# Tuning a helical minibinder against a salmonid BAG1 protein

A methionine lay on a strand of the target, BAG family molecular chaperone regulator 1 isoform X2 from Salmonidae, in a hydrophobic patch bordered by lysines. Both helices of the starting 75-residue minibinder touched it. All structures and binding outcomes here were computer predictions, not lab measurements.

Target sequence: MAENNVTVTVVYGSTKHSITVTGLDGNEPILKDLSDALVQLTGVPMPAQKLIFKGKSLKEMEESLSSFGIKQGCKLMMIGKRNSPEEESELKKLKDIEKSVEETAKKLEKVDGELTGLKNTLPDNFGDCRMKKKGLVKRIQGFLAQCDKIEAGILDHLAKIQSKNLALVDS

Starting binder: NYRIRMLERIIRMLEEELERLNDRIFGIMEMIERNPNSPIAAELRTALQMTNMMFIAVFRTKEEVERELERAKAQ

The two are predicted to dock like this:
Amino acid sequence: MAENNVTVTVVYGSTKHSITVTGLDGNEPILKDLSDALVQLTGVPMPAQKLIFKGKSLKEMEESLSSFGIKQGCKLMMIGKRNSPEEESELKKLKDIEKSVEETAKKLEKVDGELTGLKNTLPDNFGDCRMKKKGLVKRIQGFLAQCDKIEAGILDHLAKIQSKNLALVDS
Amino acid sequence: NYRIRMLERIIRMLEEELERLNDRIFGIMEMIERNPNSPIAAELRTALQMTNMMFIAVFRTKEEVERELERAKAQ
Repeated sequence: MAENNVTVTVVYGSTKHSITVTGLDGNEPILKDLSDALVQLTGVPMPAQKLIFKGKSLKEMEESLSSFGIKQGCKLMMIGKRNSPEEESELKKLKDIEKSVEETAKKLEKVDGELTGLKNTLPDNFGDCRMKKKGLVKRIQGFLAQCDKIEAGILDHLAKIQSKNLALVDS
Repeated sequence: NYRIRMLERIIRMLEEELERLNDRIFGIMEMIERNPNSPIAAELRTALQMTNMMFIAVFRTKEEVERELERAKAQ
């Protein structure tokens, strides 16, 4: 009986949904069972839902939740459109951010092409090739480090807030 | 091929970032729930909104890179 259900938390937008998913006829719950519950709770139709766990989209609707590694208390994200002006406003903001990140990906693709071109035109000058390769690798690592820096800053700010909250609870 | 390897590496980095952002979103929500009338609640809700927007942007970027990878493999 306990194996026939799992309780997960799904965030959609800025809203948290605690959902207990029960499989039919004593079977393990499948992804379709969770997706259907989310249609009822969020109004986002199944084809528009993007359910994300550990950075990966959950796609196989007939697979058990346990086959994805989902167990009691797991925390999932959902993205998806419903007909809402609020969602359209948020989507526009995210499209601007996506455009910026897409431009970064194109710069990485261009760097890859330049590296391939250098390989074809510098067959025997190891010193120059090595220096240019190091420069390109450093630029790529710089983009990745900037993402880590932003994440660390948010975590540091949250840690200060959490410390403040612990002091309040104690009093 | 270097391009294929680079795209696959970028996808893995984006997946790792999505997992970190997921944990951060839930962490912020727990802080808000623990003390909803806190003097810092407005800052927490702003951080939540920004982190959620970043999660969606990173996810959409991952989808685009995945399409580029499929295209590169078909060449």

Each candidate made changes to the binder, starting from the best design so far, and was ranked against that design.

## 1. I25Y and E68Y

The I25Y and E68Y candidate ranked far lower. I25, on helix 1, had packed against that methionine, target M77, while E68 on helix 2 had no stable partner. The candidate could not be placed reliably. Tyrosine may have crowded the patch, though neither change was tested alone.

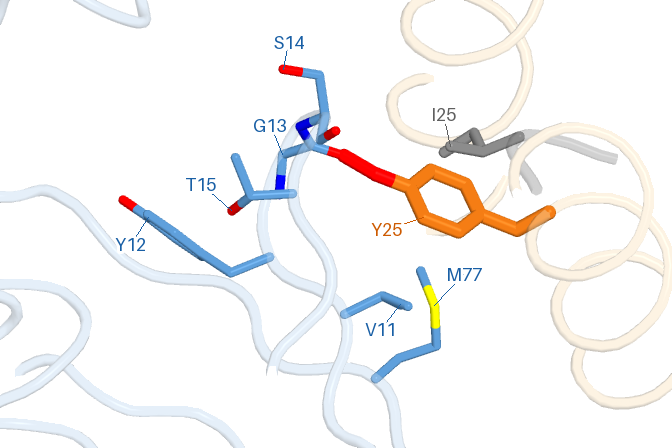
I25Y near target V11 and M77, with the old side chain gray, the new one orange and target residues blue. These views use one predicted model apiece and draw its polar contacts as dashes; the text follows the consensus of the predictions, so the two can differ.

## 2. F26L and M53Y

Combining F26L with M53Y sent the ranking far lower. F26 on helix 1 had covered target T9, V11 and K75, and M53 on helix 2 had met target L94 and I97. No dependable complex emerged, perhaps because leucine could not replace the broad ring.

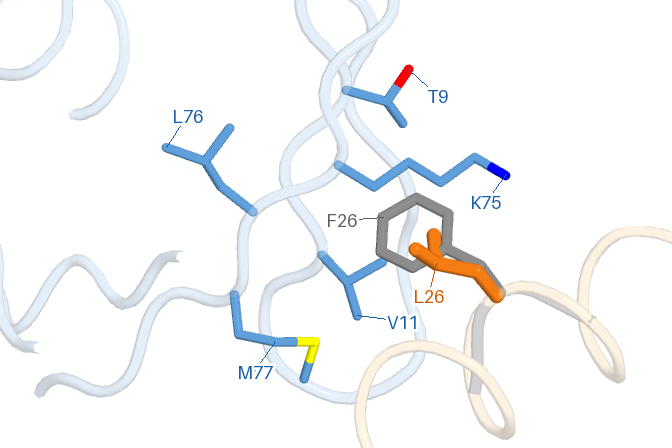
F26L overlaid on the earlier pose, beside target T9, V11 and K75.

## 3. R3Q and E15F

With R3Q and E15F, the design ranked far lower. On helix 1, R3 had formed a salt bridge with target E109, and E15 had rested against target G55 and K56. Both changes removed a charge near an opposite one, which may explain why the binder's placement became uncertain.

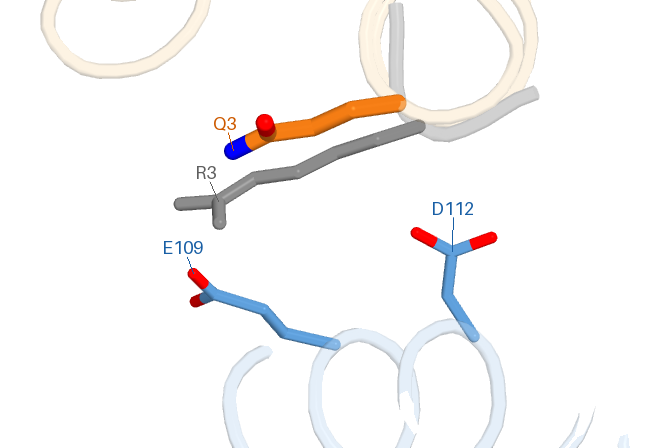
R3Q overlaid on the earlier pose, near target E109 and D112.

## 4. N22I

N22I alone ranked lower. Isoleucine kept this helix 1 position against target M77 but could not make asparagine's hydrogen bond to the backbone of target K75. Binder D23 gained a salt bridge to that lysine. A branched, nonpolar side chain probably sat poorly beside the polar backbone.

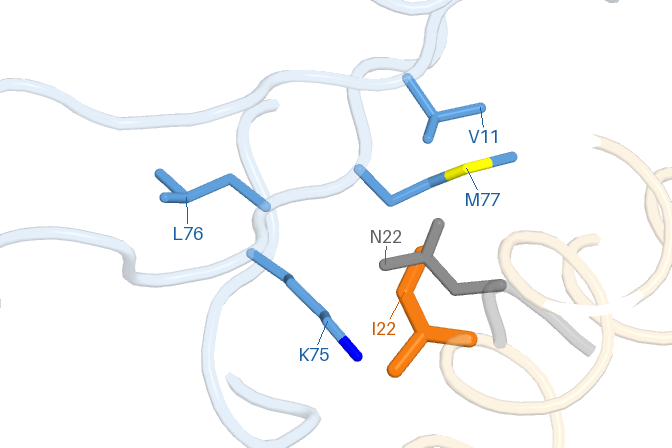
N22I beside target K75, L76 and M77.

## 5. F59M

The single change F59M ranked far lower. From helix 2, F59 had packed against target K50, I52 and I79, and with methionine no convincing arrangement was found. A flat, rigid ring seemed to suit these strand residues better than a flexible chain.

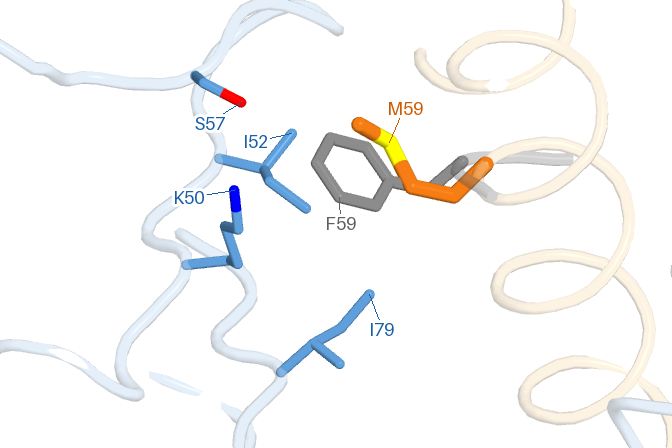
F59M overlaid on the earlier pose, facing target K50, I52 and I79.

## 6. Q49A and M53I

Q49A with M53I came out lower. Alanine gave up a faint contact with target K93, while isoleucine still met target L94 and I97. Some packing was even added elsewhere, so the contacts did not explain the decline.

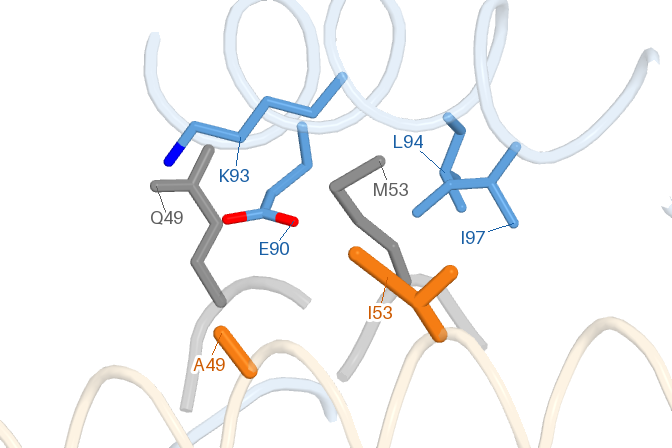
M53I and Q49A near target K93, L94 and I97.

## 7. I25N and I40L

Pairing I25N with I40L ranked far lower. I25 had leaned on target M77 and I40, on helix 2, on target I161, but the new complex was too uncertain to read. Putting a polar amide against methionine was one plausible cost.

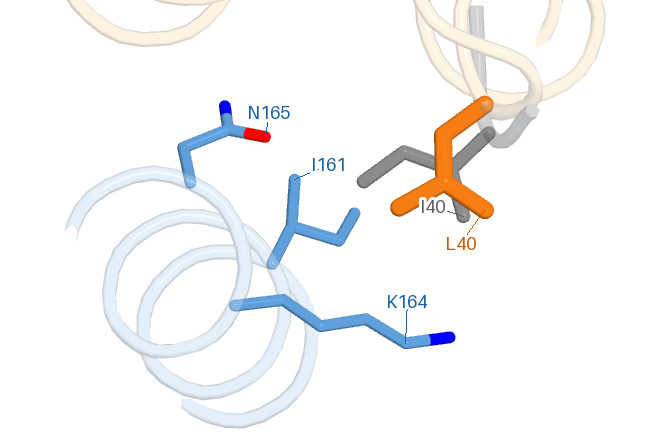
I40L overlaid on the earlier pose, near target I161 and N165.

## 8. N22S and M29I

N22S and M29I together ranked higher and were carried forward. Serine touched target M77 without asparagine's hydrogen bond, so that bond was evidently dispensable here. Further along helix 1, I29 kept target V11 and K16 but let go of S14 and T15.

The binder also shifted, and its E17 no longer sat near the like charges of target D148 and E151. Either more compact side chain, or the eased repulsion, could have helped.

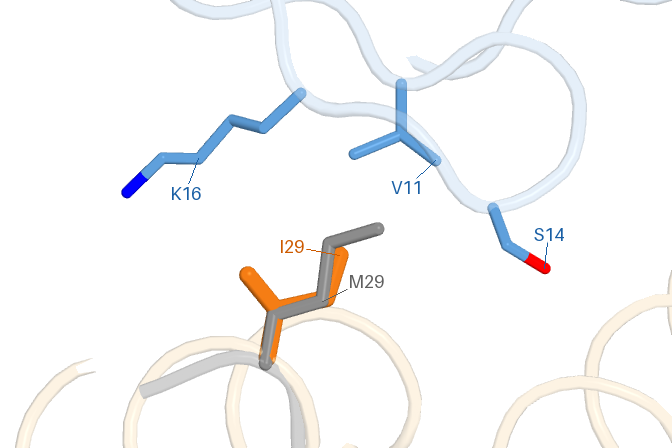
M29I near target V11, S14 and K16, with the old binder overlaid on the new pose.

## 9. E15D and K62R

E15D plus K62R ranked far lower. In a shifted pose, D15 formed a salt bridge with target K56 but lost glutamate's packing there and on target G55. On helix 2, R62 lost lysine's hydrogen bond to the target G55 backbone and sat near the positive target K56. Preserving charge was apparently not enough at this loop.

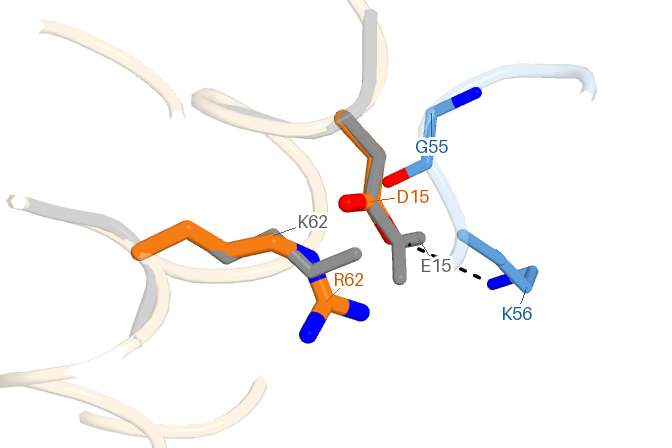
E15D and K62R by target G55 and K56, with the old binder overlaid on the new pose.

## 10. F26Y and F59W

The candidate with F26Y and F59W fell far lower. Both rings kept their packing partners. Y26 added hydrogen bonds to the backbone of target T9, V11 and L76, and W59 added one to target S57. However, the binder moved and its E63 lost a salt bridge to target K50. The larger rings may have disturbed the overall fit.

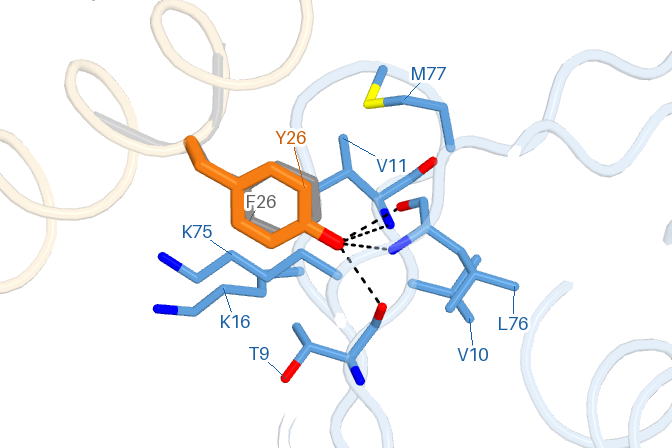
F26Y among target T9, V11 and L76, with the old binder overlaid on the new pose.

## 11. E15Y and L18Q

E15Y and L18Q left the design ranked far lower. Both original helix 1 residues had lain against target G55, and no trustworthy pose remained. Glycine lets neighbors approach closely, so a bulkier or more polar partner may have fitted badly.

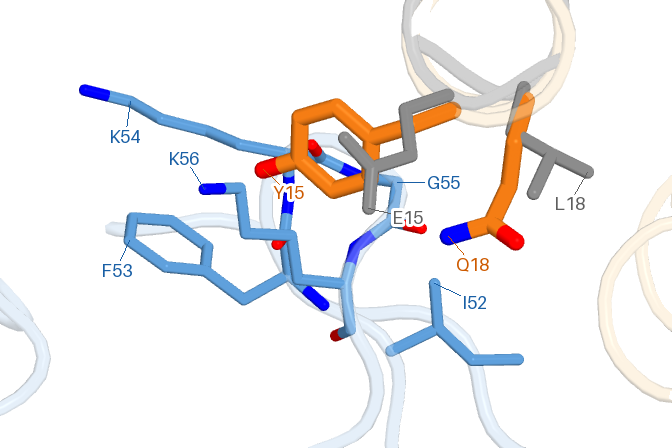
E15Y and L18Q overlaid on the earlier pose, by target K54, G55 and K56.

## 12. E43S

E43S ranked higher and joined the best design so far. Neither glutamate nor serine at this helix 2 position held a steady contact with the target. The pose shifted, but no direct interaction accounted for the gain.

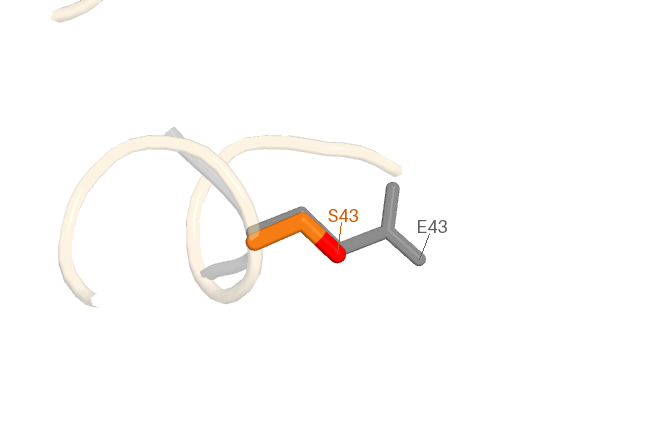
E43S, with no target residue close enough to draw.

## 13. Y2H and Q49G

Y2H with Q49G ranked far lower. Y2 on helix 1 had by now no stable partner, and histidine only grazed target K133. Position 49 still brushed target S14, and now target L94 too, as the binder moved. These light contacts explained little, though glycine may have destabilized helix 2.

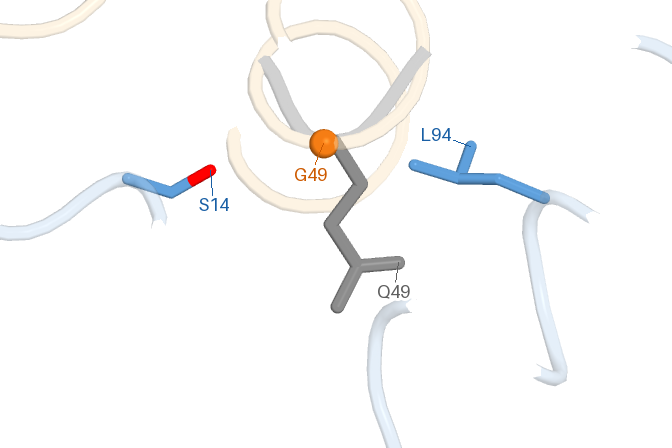
Q49G near target S14 and L94, with the old binder overlaid on the new pose.

## 14. N52L

On its own, N52L ranked far lower. N52 on helix 2 had only skimmed target G13 and M77, whereas leucine pressed against the target loop at G13 and S14. The binder shifted, bringing its E17 back near target D148. This small, polar loop probably offered leucine little to bury against.

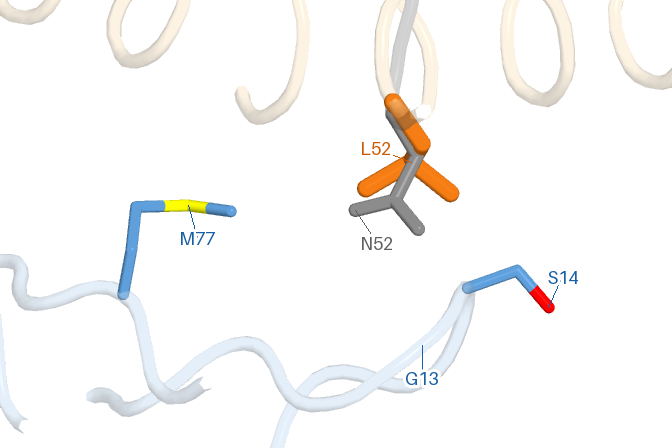
N52L by target G13, S14 and M77, with the old binder overlaid on the new pose.

## 15. M53Q and M54R

M53Q and M54R moved the design higher, and both were kept. By this stage neither helix 2 methionine touched the target steadily, nor did their replacements. Polar side chains may have suited positions facing solvent, but the contacts gave no explanation.

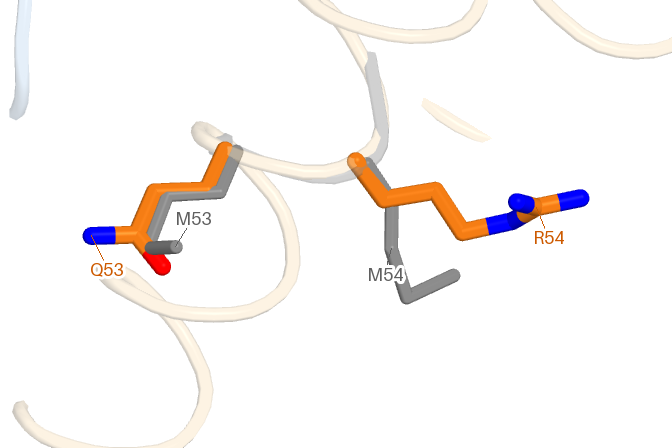
M53Q and M54R, with no target residue near enough to show.

## 16. L18R and F59Q

The L18R and F59Q candidate ranked far lower. L18 had met target G55, and F59 had covered target K50, I52 and I79. Afterward the binder had no reliable placement. Lost hydrophobic packing and a new positive charge near the target's lysines were both possible causes.

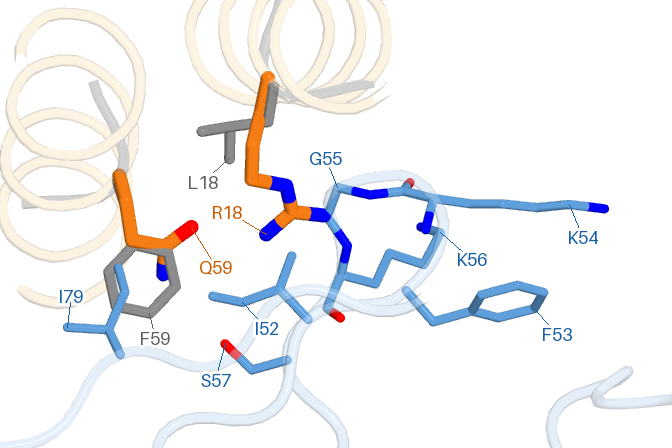
F59Q and L18R overlaid on the earlier pose, near target I52, G55 and I79.

## 17. Y2H and K62M

Y2H with K62M ranked about level and was not kept. Position 2 had no steady contact before or after. M62 only grazed target G55, losing the backbone hydrogen bond, while binder E66 gained a possibly compensating salt bridge with target K59. That Y2H was tolerated here hinted that Q49G had been the trouble in candidate 13.

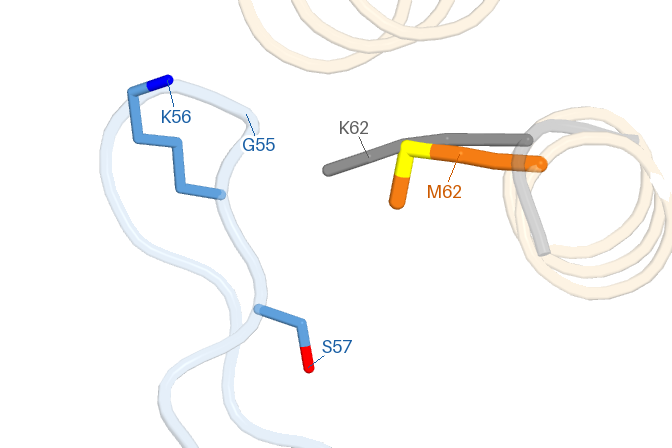
K62M beside target G55, K56 and S57.

## The best design and what the predictions favored

The best design came from candidate 15. It carried N22S, M29I, E43S, M53Q and M54R, ranked far higher than the start, and had a confidently predicted interface.

Final binder: NYRIRMLERIIRMLEEELERLSDRIFGIIEMIERNPNSPIAASLRTALQMTNQRFIAVFRTKEEVERELERAKAQ

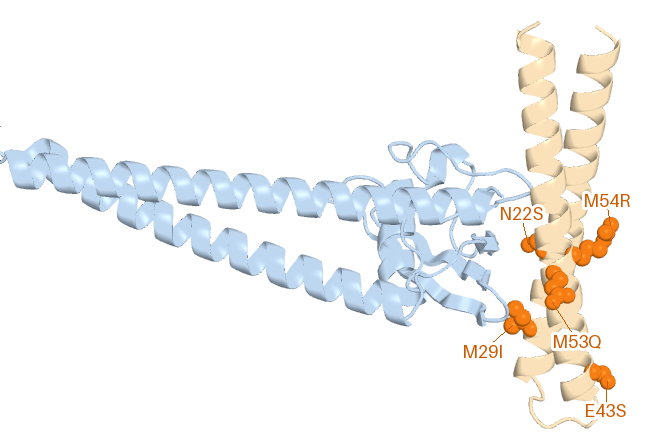
The final complex, with the target pale blue, the binder pale orange and side chains that differ from the start as orange spheres.

The predictions favored a hydrophobic face laid across the target's strands, and the starting contacts from target L94 onward were gone by the end. Binder F26 covered the area around target V11 and M77, supported by I25 and I29. Binder F55 and F59 covered target I52 and I79, with binder I56 alongside. Phenylalanine at 59 had the clearest support, since F59M was tested alone. At binder position 22, a small polar residue fared better than isoleucine.

Around the rim, binder E15, E33 and E63 formed salt bridges with target K56, K16 and K50, respectively. Binder L18 lay against target G55, whose backbone took an apparently replaceable hydrogen bond from binder K62. Away from the interface, the favored design had serine at 43 and polar residues at 53 and 54.

The predictions argued against leucine at binder position 52. They also disfavored resizing the rings at 26 and 59 or replacing E15, L18 or I25, though most of that evidence came from paired changes.